ThiS is the small sulfur-carrier protein of bacterial thiamine biosynthesis. The site in question is a largely nonpolar patch of its β-sheet, bordered by polar loops and running toward the C-terminal tail.

The target sequence is MIEILINGEKNNFESSVSISELIIIKNLENLSVAVALNSEIINKSDFNVTFIKEGDKLDIVKPVGGG

The starting design, a helical minibinder of 86 residues, is MSELEKFILDQLEKSKGKSIKEKMKILKSTMDKELKKYKKEDVLNASDEIIGILMKNFDNKSDEEQKEIASRAVALRMYIQEYLNQ

Modelled complex:
Amino acid sequence: MIEILINGEKNNFESSVSISELIIIKNLENLSVAVALNSEIINKSDFNVTFIKEGDKLDIVKPVGGG
Amino acid sequence: MSELEKFILDQLEKSKGKSIKEKMKILKSTMDKELKKYKKEDVLNASDEIIGILMKNFDNKSDEEQKEIASRAVALRMYIQEYLNQ
Repeated sequence: MIEILINGEKNNFESSVSISELIIIKNLENLSVAVALNSEIINKSDFNVTFIKEGDKLDIVKPVGGG
Repeated sequence: MSELEKFILDQLEKSKGKSIKEKMKILKSTMDKELKKYKKEDVLNASDEIIGILMKNFDNKSDEEQKEIASRAVALRMYIQEYLNQ
């Protein structure tokens, strides 16, 4: 089990997932999103090679009006 | 664009090239007093509008441009959430 913070809320995963996979799990794949991992921006081109680990802090920002 | 939206964009531009932490420091130092002139609902709505403007055509930008845009969006959202919870 991996526990991380996403936008200040605890989230649990059975195992490590990539940022790309996390975006699919959160139903964000059709939105342009900004992502910071531990206060460092993760470029969209790196989403599929960047993996969460226990205790990570993830901040995800989406544009208004798309939900 | 509203005067509040223009103000917010100008402060974000002053933060260009800074880390998320330093961008938040700039926003706190330049915006805390000015935002008190506005209702919290208007501050929230303006910040949401600005995030939409920042991220327009985001996927079509270079990696370097996306990094700066994303850092502004994250810093603004984090700052506004902290400000509104005061």

All structures and outcomes here come from prediction, and none has been checked by experiment. Each round mutates the template, the best binder so far, and only favorable rounds carry forward.

At the start, the binder's third helix lies against the target's Val33, Ala34, Val61, Pro63 and Val64. Its fourth helix crosses the target's Ala34, Ala36, Ile41 and Val61, and the loop between them meets the target's Ser32 and Lys44. Both chains have an Asp59, so I specify whose I mean.

Round 1 makes M78R in the fourth helix, where the methionine rests against the target's Asp59. The mutation is computed to be favorable and enters the template. Arg78 forms a salt bridge with that aspartate and a hydrogen bond to the target's Ser39. A positive hydrogen-bond donor probably suits this polar edge better than a nonpolar chain does.

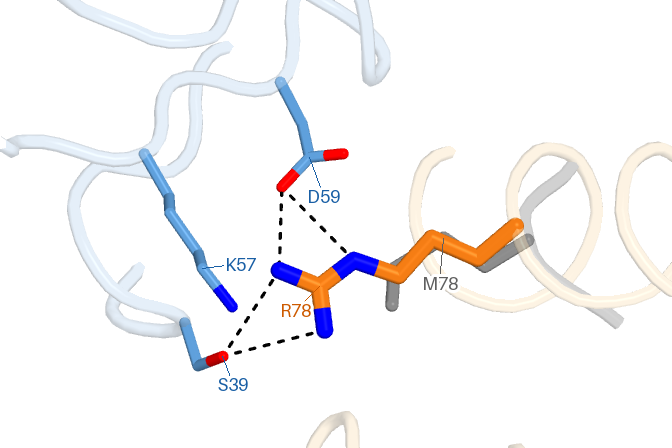
M78R beside the target's Ser39, Lys57 and Asp59, with the old side chain gray, the new one orange and target residues blue. Only one of the repeated predictions is pictured each time, with dashes for its possible hydrogen bonds; the text follows the consensus of the predictions, so the two can differ.

Round 2 pairs D63S with S71Y, both in the fourth helix. Asp63 only grazes the target's Asn43 and Ser45, while Ser71 sits on its Ile41. Together they are computed to be unfavorable. Ser63 remains peripheral, and Tyr71 keeps Ile41 and adds a hydrogen bond to the target's Glu40. However, the binder's Ile20 loses Ile41, and its Arg78 comes close to the like charge of the target's Lys57, so the ring may be displacing its neighbors.

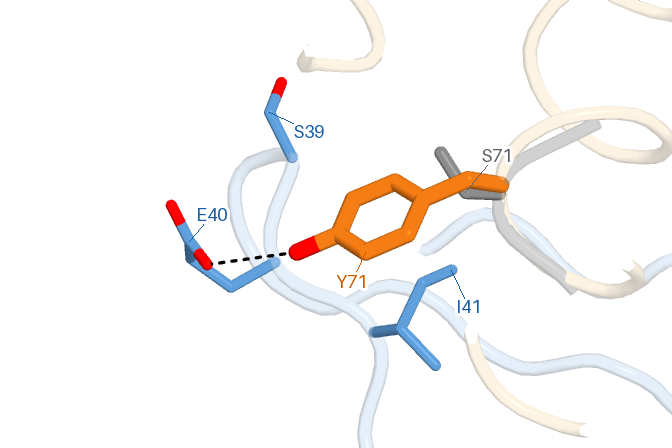
S71Y with the target's Ser39, Glu40 and Ile41.

Round 3 brings D59W and R78Q. The binder's Asp59, in the loop, hydrogen-bonds to the target's Ser32 and pairs with its Lys44; Arg78 holds the target's Ser39 and Asp59. The computed effect is unfavorable. Trp59 merely leans on Ser32 and Lys44, and Gln78 hydrogen-bonds to the target's aspartate. Both positions give up a charge pairing, and either loss could be responsible.

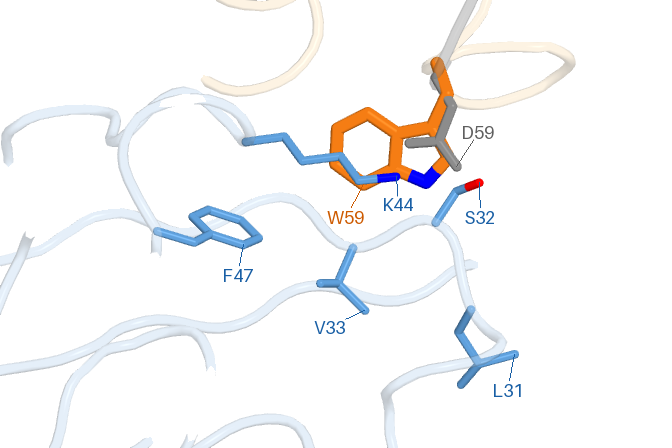
D59W near the target's Ser32, Val33, Lys44 and Phe47.

In round 4, A70R and V74I alter the fourth helix where Ala70 faces the target's Ala34 and Ile41, and Val74 its Ala36 and Asp59. This is computed to be strongly unfavorable. Arg70 keeps the alanine's partners and Ile74 additionally reaches the target's Ala34 and Val35. But the binder's Met55 loses Ala34, its Phe58 loses Ser32, and its salt bridge to Lys44 breaks. I suspect the added bulk pries the surfaces apart.

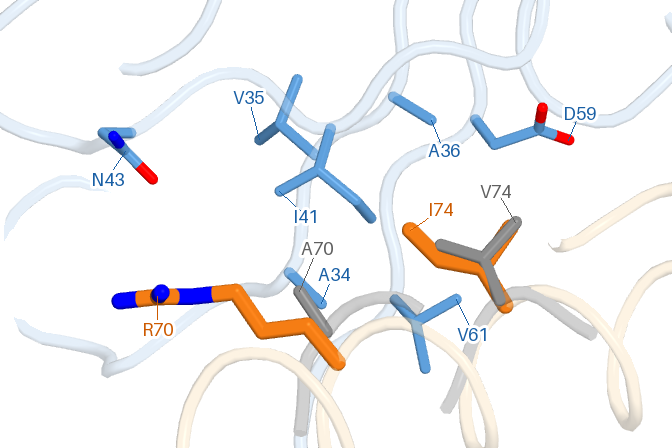
V74I and A70R over the target's Ala34, Val35, Ala36, Ile41 and Asp59.

Round 5 combines M55F, where the third helix covers the target's Val33, Ala34 and Pro63, with R78M, at the arginine bridging its Ser39 and Asp59. The pair is computed to be about neutral, so the template stands. Phe55 extends to the target's Ser32, Val61 and Lys62, while Met78 finds no lasting partner. Since round 1 favored arginine over methionine, the ring plausibly makes up for that loss.

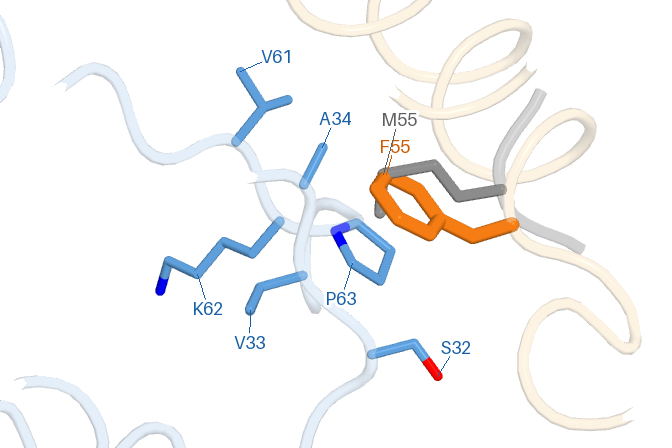
M55F against the target's Ser32, Val33, Ala34, Val61, Lys62 and Pro63.

Round 6 makes A70W alone, replacing the methyl group that meets the target's Ala34 and Ile41. It is computed to be very unfavorable. The indole spreads to the target's Val33, Asn43, Lys44 and Phe47, but the binder's Phe58 and Asp59 lose their hold on Ser32, and its Ser71 leaves Ile41. A side chain can gain contacts of its own while apparently wedging its neighbors away.

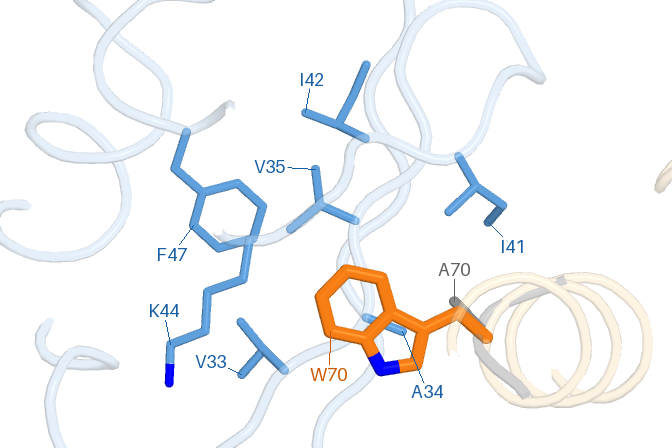
A70W among the target's Val33, Ala34, Ile41, Lys44 and Phe47.

Round 7 introduces F58Y, A73Y, V74T and R78L. On the target, Phe58 touches Ser32, Ala73 touches Val61, Val74 covers Ala36 and Asp59, and Arg78 holds Ser39 and Asp59. The set is computed to be strongly unfavorable, and no reliable binding arrangement emerges. Crowding at position 73 and the lost salt bridge are candidates, but there are no contacts to judge by.

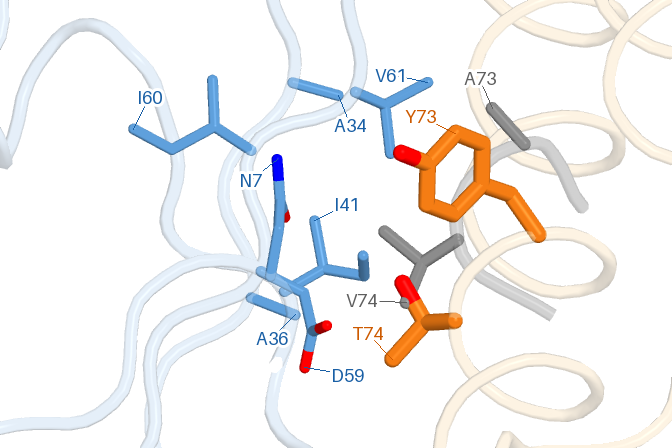
V74T and A73Y with the target's Ala34, Ala36, Asp59 and Val61.

Round 8 tries D59G, at the loop aspartate engaging the target's Ser32 and Lys44, with Q66W, at a fourth-helix glutamine that brushes Lys44. The prediction is unfavorable. Trp66 settles on the target's Ile41, Ile42 and Asn43, and the binder's Met55 gains Lys62, but Gly59 has no stable contact and the binder's Ala73 leaves Val61. The new packing may not repay the loop's lost polar interactions.

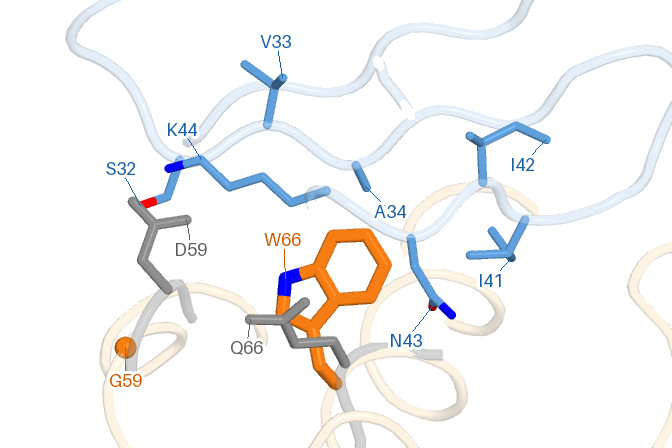
Q66W and D59G near the target's Ser32, Ile41, Ile42, Asn43 and Lys44.

Round 9 applies I20V, I51K, D59F and R78Y. Ile20, in the second helix, touches the target's Ser39 and Ile41, and Ile51, in the third, its Val61; the binder's Asp59 and Arg78 supply the salt bridges. The combination is computed to be markedly unfavorable. Val20 keeps only Ile41, Phe59 only Ser32, and Tyr78 hydrogen-bonds to the target's Asp59. Lys51 stays on Val61, while the binder's Asp48 and Arg77 lose Val64 and Val61, respectively. Lost ion pairs and a charge against nonpolar surface could both contribute.

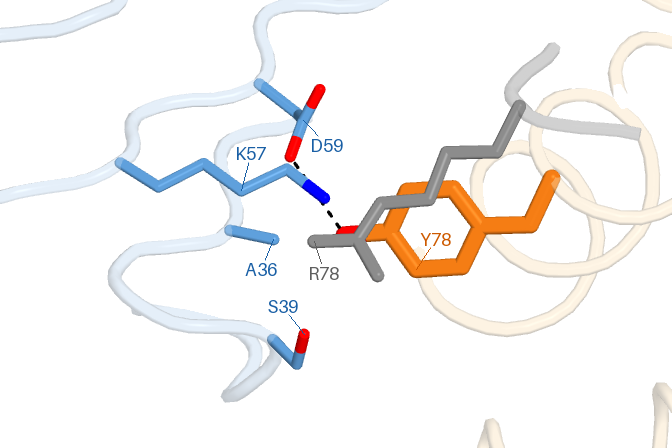
R78Y beside the target's Ala36, Ser39, Lys57 and Asp59.

Round 10 couples M55F with Q81R. Met55 lies on the target's Val33, Ala34 and Pro63, and Gln81, late in the fourth helix, hardly reaches its Asn7. This pair is computed to be favorable, and both join the template. Phe55 adds the target's Ser32 and Val61, while Arg81 lies against Asn7 and forms a salt bridge with the target's Asp59. The binder's own Asp59 loses its bridge to Lys44, which is evidently dispensable here. Broader packing and the new charge pairing may share the credit.

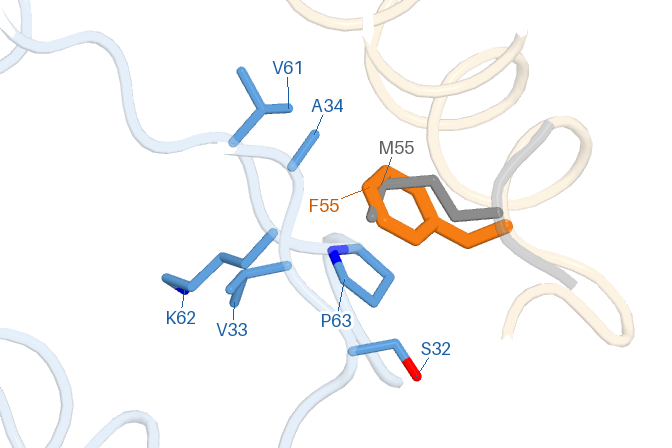
M55F over the target's Ser32, Val33, Ala34, Val61 and Pro63.

Round 11 makes I20V, N60E, A73L and R77Q. Ile20 touches the target's Ser39 and Ile41, Asn60 in the loop has no regular partner, and Ala73 and Arg77 both rest on the target's Val61. The result is computed to be favorable, and all four are kept. Leu73 spans the target's Ala34 and Val61, although the binder's Phe55 trades Ala34 for Lys62. Gln77 retains Val61 and hydrogen-bonds to the target's Asn7 and Ile60 backbone, as Arg77 did in the starting design. Val20 keeps Ile41, the binder's Lys21 picks up Ser39, its Val74 gains Ile41, and Glu60 stays unengaged. The restored hydrogen bonds and closer packing may both help.

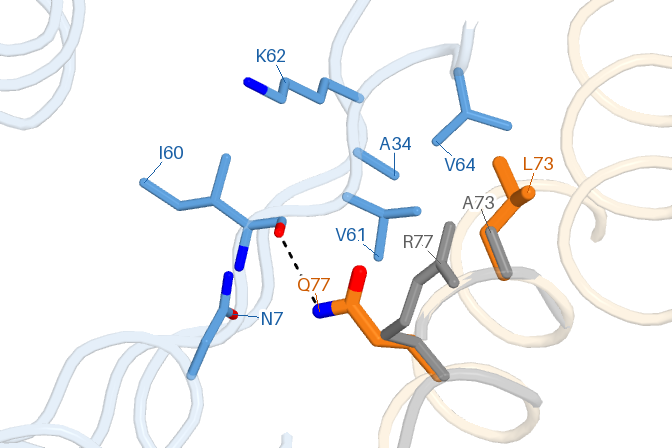
R77Q and A73L with the target's Asn7, Ala34, Ile60 and Val61.

Round 12 tests E49K and L73K. Glu49, in the third helix, skims Gly66 and Gly67 of the target's tail, and Leu73 covers its Ala34 and Val61. The computed outcome is strongly unfavorable, with no dependable placement of the binder. Burying a lysine against nonpolar side chains is the likelier problem, though it is not tested separately.

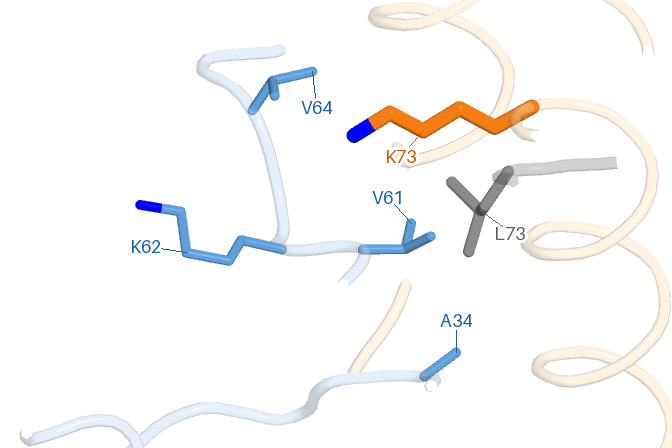
L73K near the target's Ala34, Val61, Lys62 and Val64.

In round 13, L73V shortens the same leucine over the target's Ala34 and Val61. It is computed to make little difference, and leucine stays. Val73 touches only Val61, but the binder's Phe55 regains Ala34 and its Val74 reaches Val61. The neighbors seem to cover what the smaller side chain leaves open.

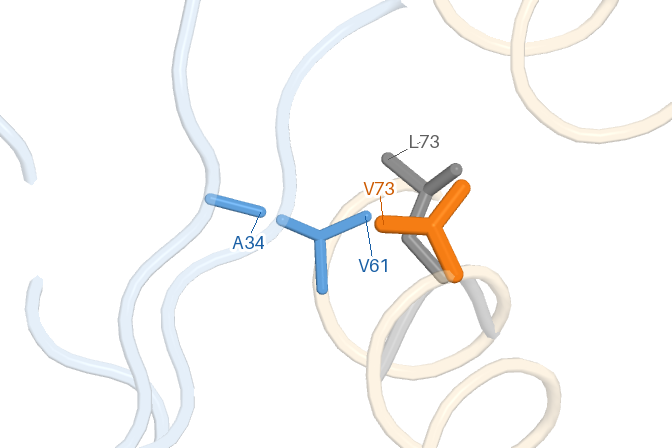
L73V with the target's Ala34 and Val61.

Round 14 groups E49S, L73F, Q77D and R81L. Glu49 grazes the target's tail, Leu73 sits on its Ala34 and Val61, Gln77 bonds to its Asn7 and Ile60, and Arg81 pairs with its Asp59. The group is computed to be highly unfavorable and yields no trustworthy complex. Removing a positive charge and adding a negative one near the target's aspartate could explain this, as could the ring at position 73.

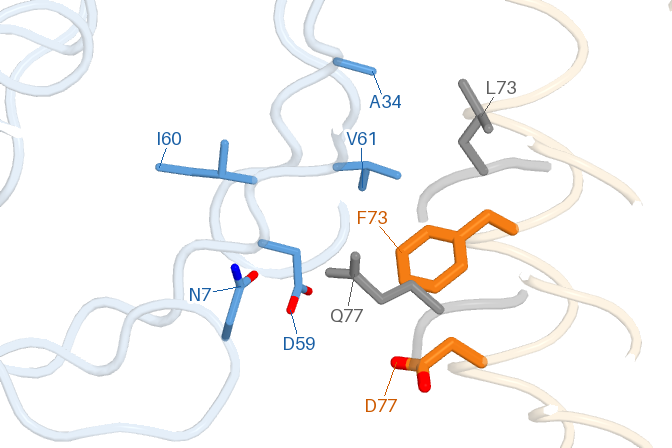
L73F and Q77D near the target's Asn7, Ala34, Asp59, Ile60 and Val61.

Round 15 is A70F, at the alanine facing the target's Ala34 and Ile41. By computation it is very unfavorable. Phe70 keeps both partners and adds the target's Val33, so the contacts alone do not explain the drop. As with tryptophan, the ring is probably too large for the space.

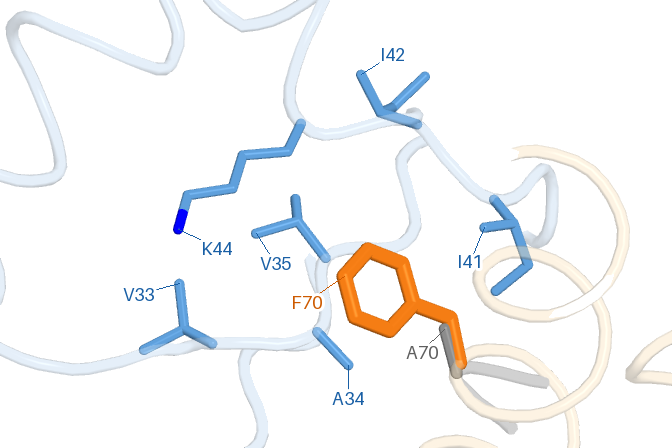
A70F beside the target's Val33, Ala34 and Ile41.

Round 16 makes V74S and R81K. Val74 lies across the target's Ala36, Ile41 and Asp59, and Arg81 engages its Asn7 and Asp59. These mutations are computed to be unfavorable. Ser74 exchanges its packing for a hydrogen bond to the aspartate, and Lys81 bonds to the Asn7 backbone but forms no salt bridge. The new bonds seem a poor trade, and keeping a positive charge does not guarantee keeping its partner.

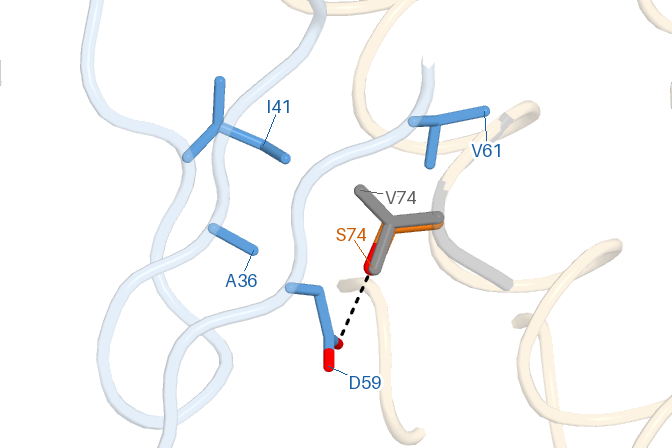
V74S with the target's Ala36, Ile41, Asp59 and Val61.

Round 17 brings D48E, F55R, Q77L and R81K. On the target, Asp48 touches Val64, Phe55 covers the patch from Ser32 to Pro63, Gln77 bonds to Asn7 and Ile60, and Arg81 pairs with Asp59. The outcome is computed to be strongly unfavorable, and the binder's position becomes uncertain. A charge on the nonpolar patch and a leucine unable to make side-chain hydrogen bonds are both suspects.

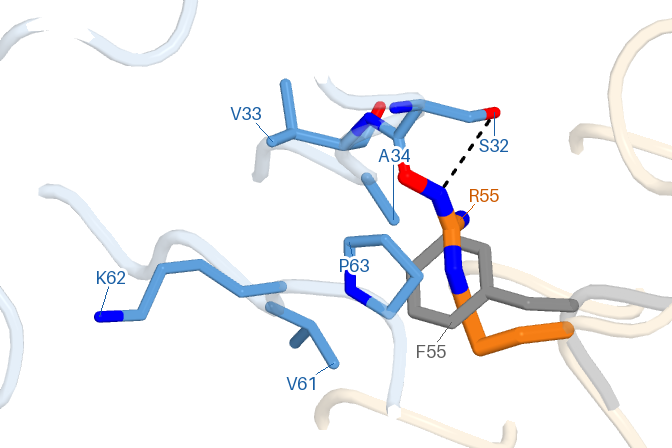
F55R near the target's Ser32, Val33, Val61, Lys62 and Pro63.

Round 18 tries F55Y, adding a hydroxyl to the ring that covers the target's Ser32, Val33, Val61, Lys62 and Pro63. It is computed to be essentially neutral, so phenylalanine remains. Tyr55 keeps most of that packing and hydrogen-bonds to the target's backbone at Ser32, Ala34 and Val61. Those bonds may just repay the cost of taking the hydroxyl out of water.

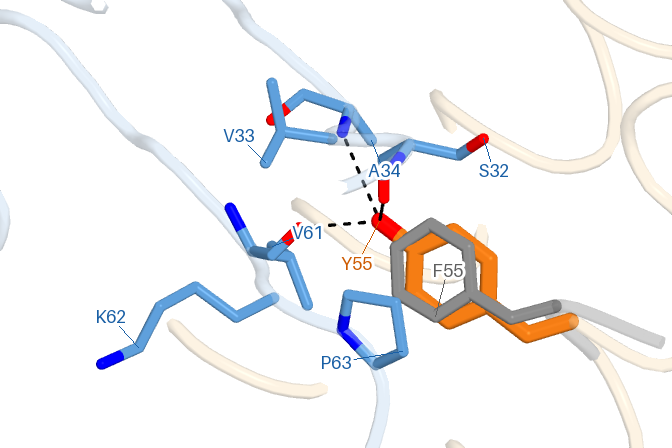
F55Y against the target's Ser32, Ala34, Val61, Lys62 and Pro63.

Round 19 places A70L at the alanine meeting the target's Ala34 and Ile41. The computed effect is unfavorable, though less so than with the aromatic rings. Leu70 keeps the same partners, and the binder's Arg81 gains a bond to the Asn7 backbone, but its Asp59 loses the hydrogen bond to Ser32 and its Lys67 leaves Ile41. Every enlargement tried here fares worse, which suggests a tight gap.

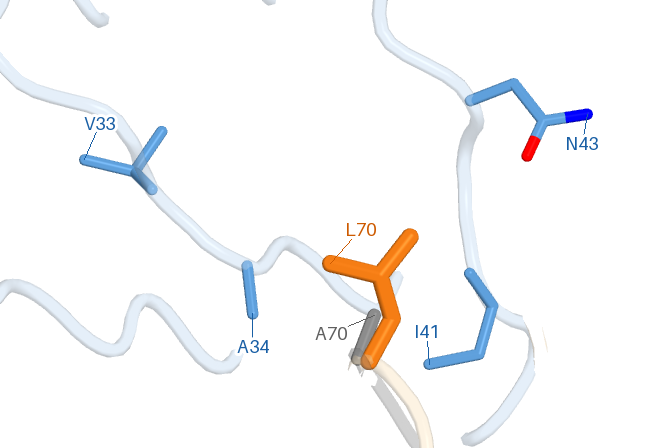
A70L among the target's Val33, Ala34, Ile41 and Asn43.

The best design overall is the template from round 11, carrying I20V, M55F, N60E, A73L, R77Q, M78R and Q81R. It is computed to be far more favorable than the start, and its interface is predicted with confidence.

Its sequence is MSELEKFILDQLEKSKGKSVKEKMKILKSTMDKELKKYKKEDVLNASDEIIGILFKNFDEKSDEEQKEIASRLVALQRYIREYLNQ

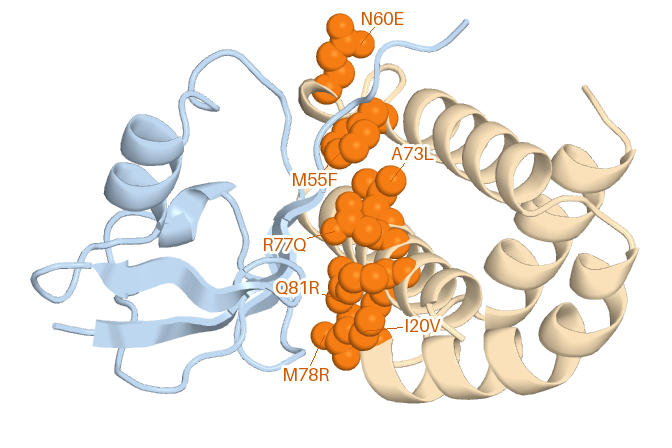
The final complex, with the target pale blue, the binder pale orange and side chains that differ from the start as orange spheres.

The predictions favor a closely fitted nonpolar center. Binder position 55 takes phenylalanine or tyrosine over the target's Ser32, Val61 and Pro63, and position 73 takes leucine or valine on Val61. Position 70 is best left as alanine against the target's Ala34 and Ile41. Ile51 and Val74 complete this core, although their replacements appear only alongside other mutations.

Around it, the predictions favor polar partners: arginine at binder positions 78 and 81 for the target's Asp59, glutamine at 77 for its Asn7 and Ile60 backbone, and the binder's Asp59 for its Ser32. Of these, only Arg78 is supported by a single mutation. The clearest thing to avoid is bulk at position 70. Combined mutations also argue, less firmly, against aromatic rings at 73, charges in the nonpolar center, and giving up the arginines' salt bridges.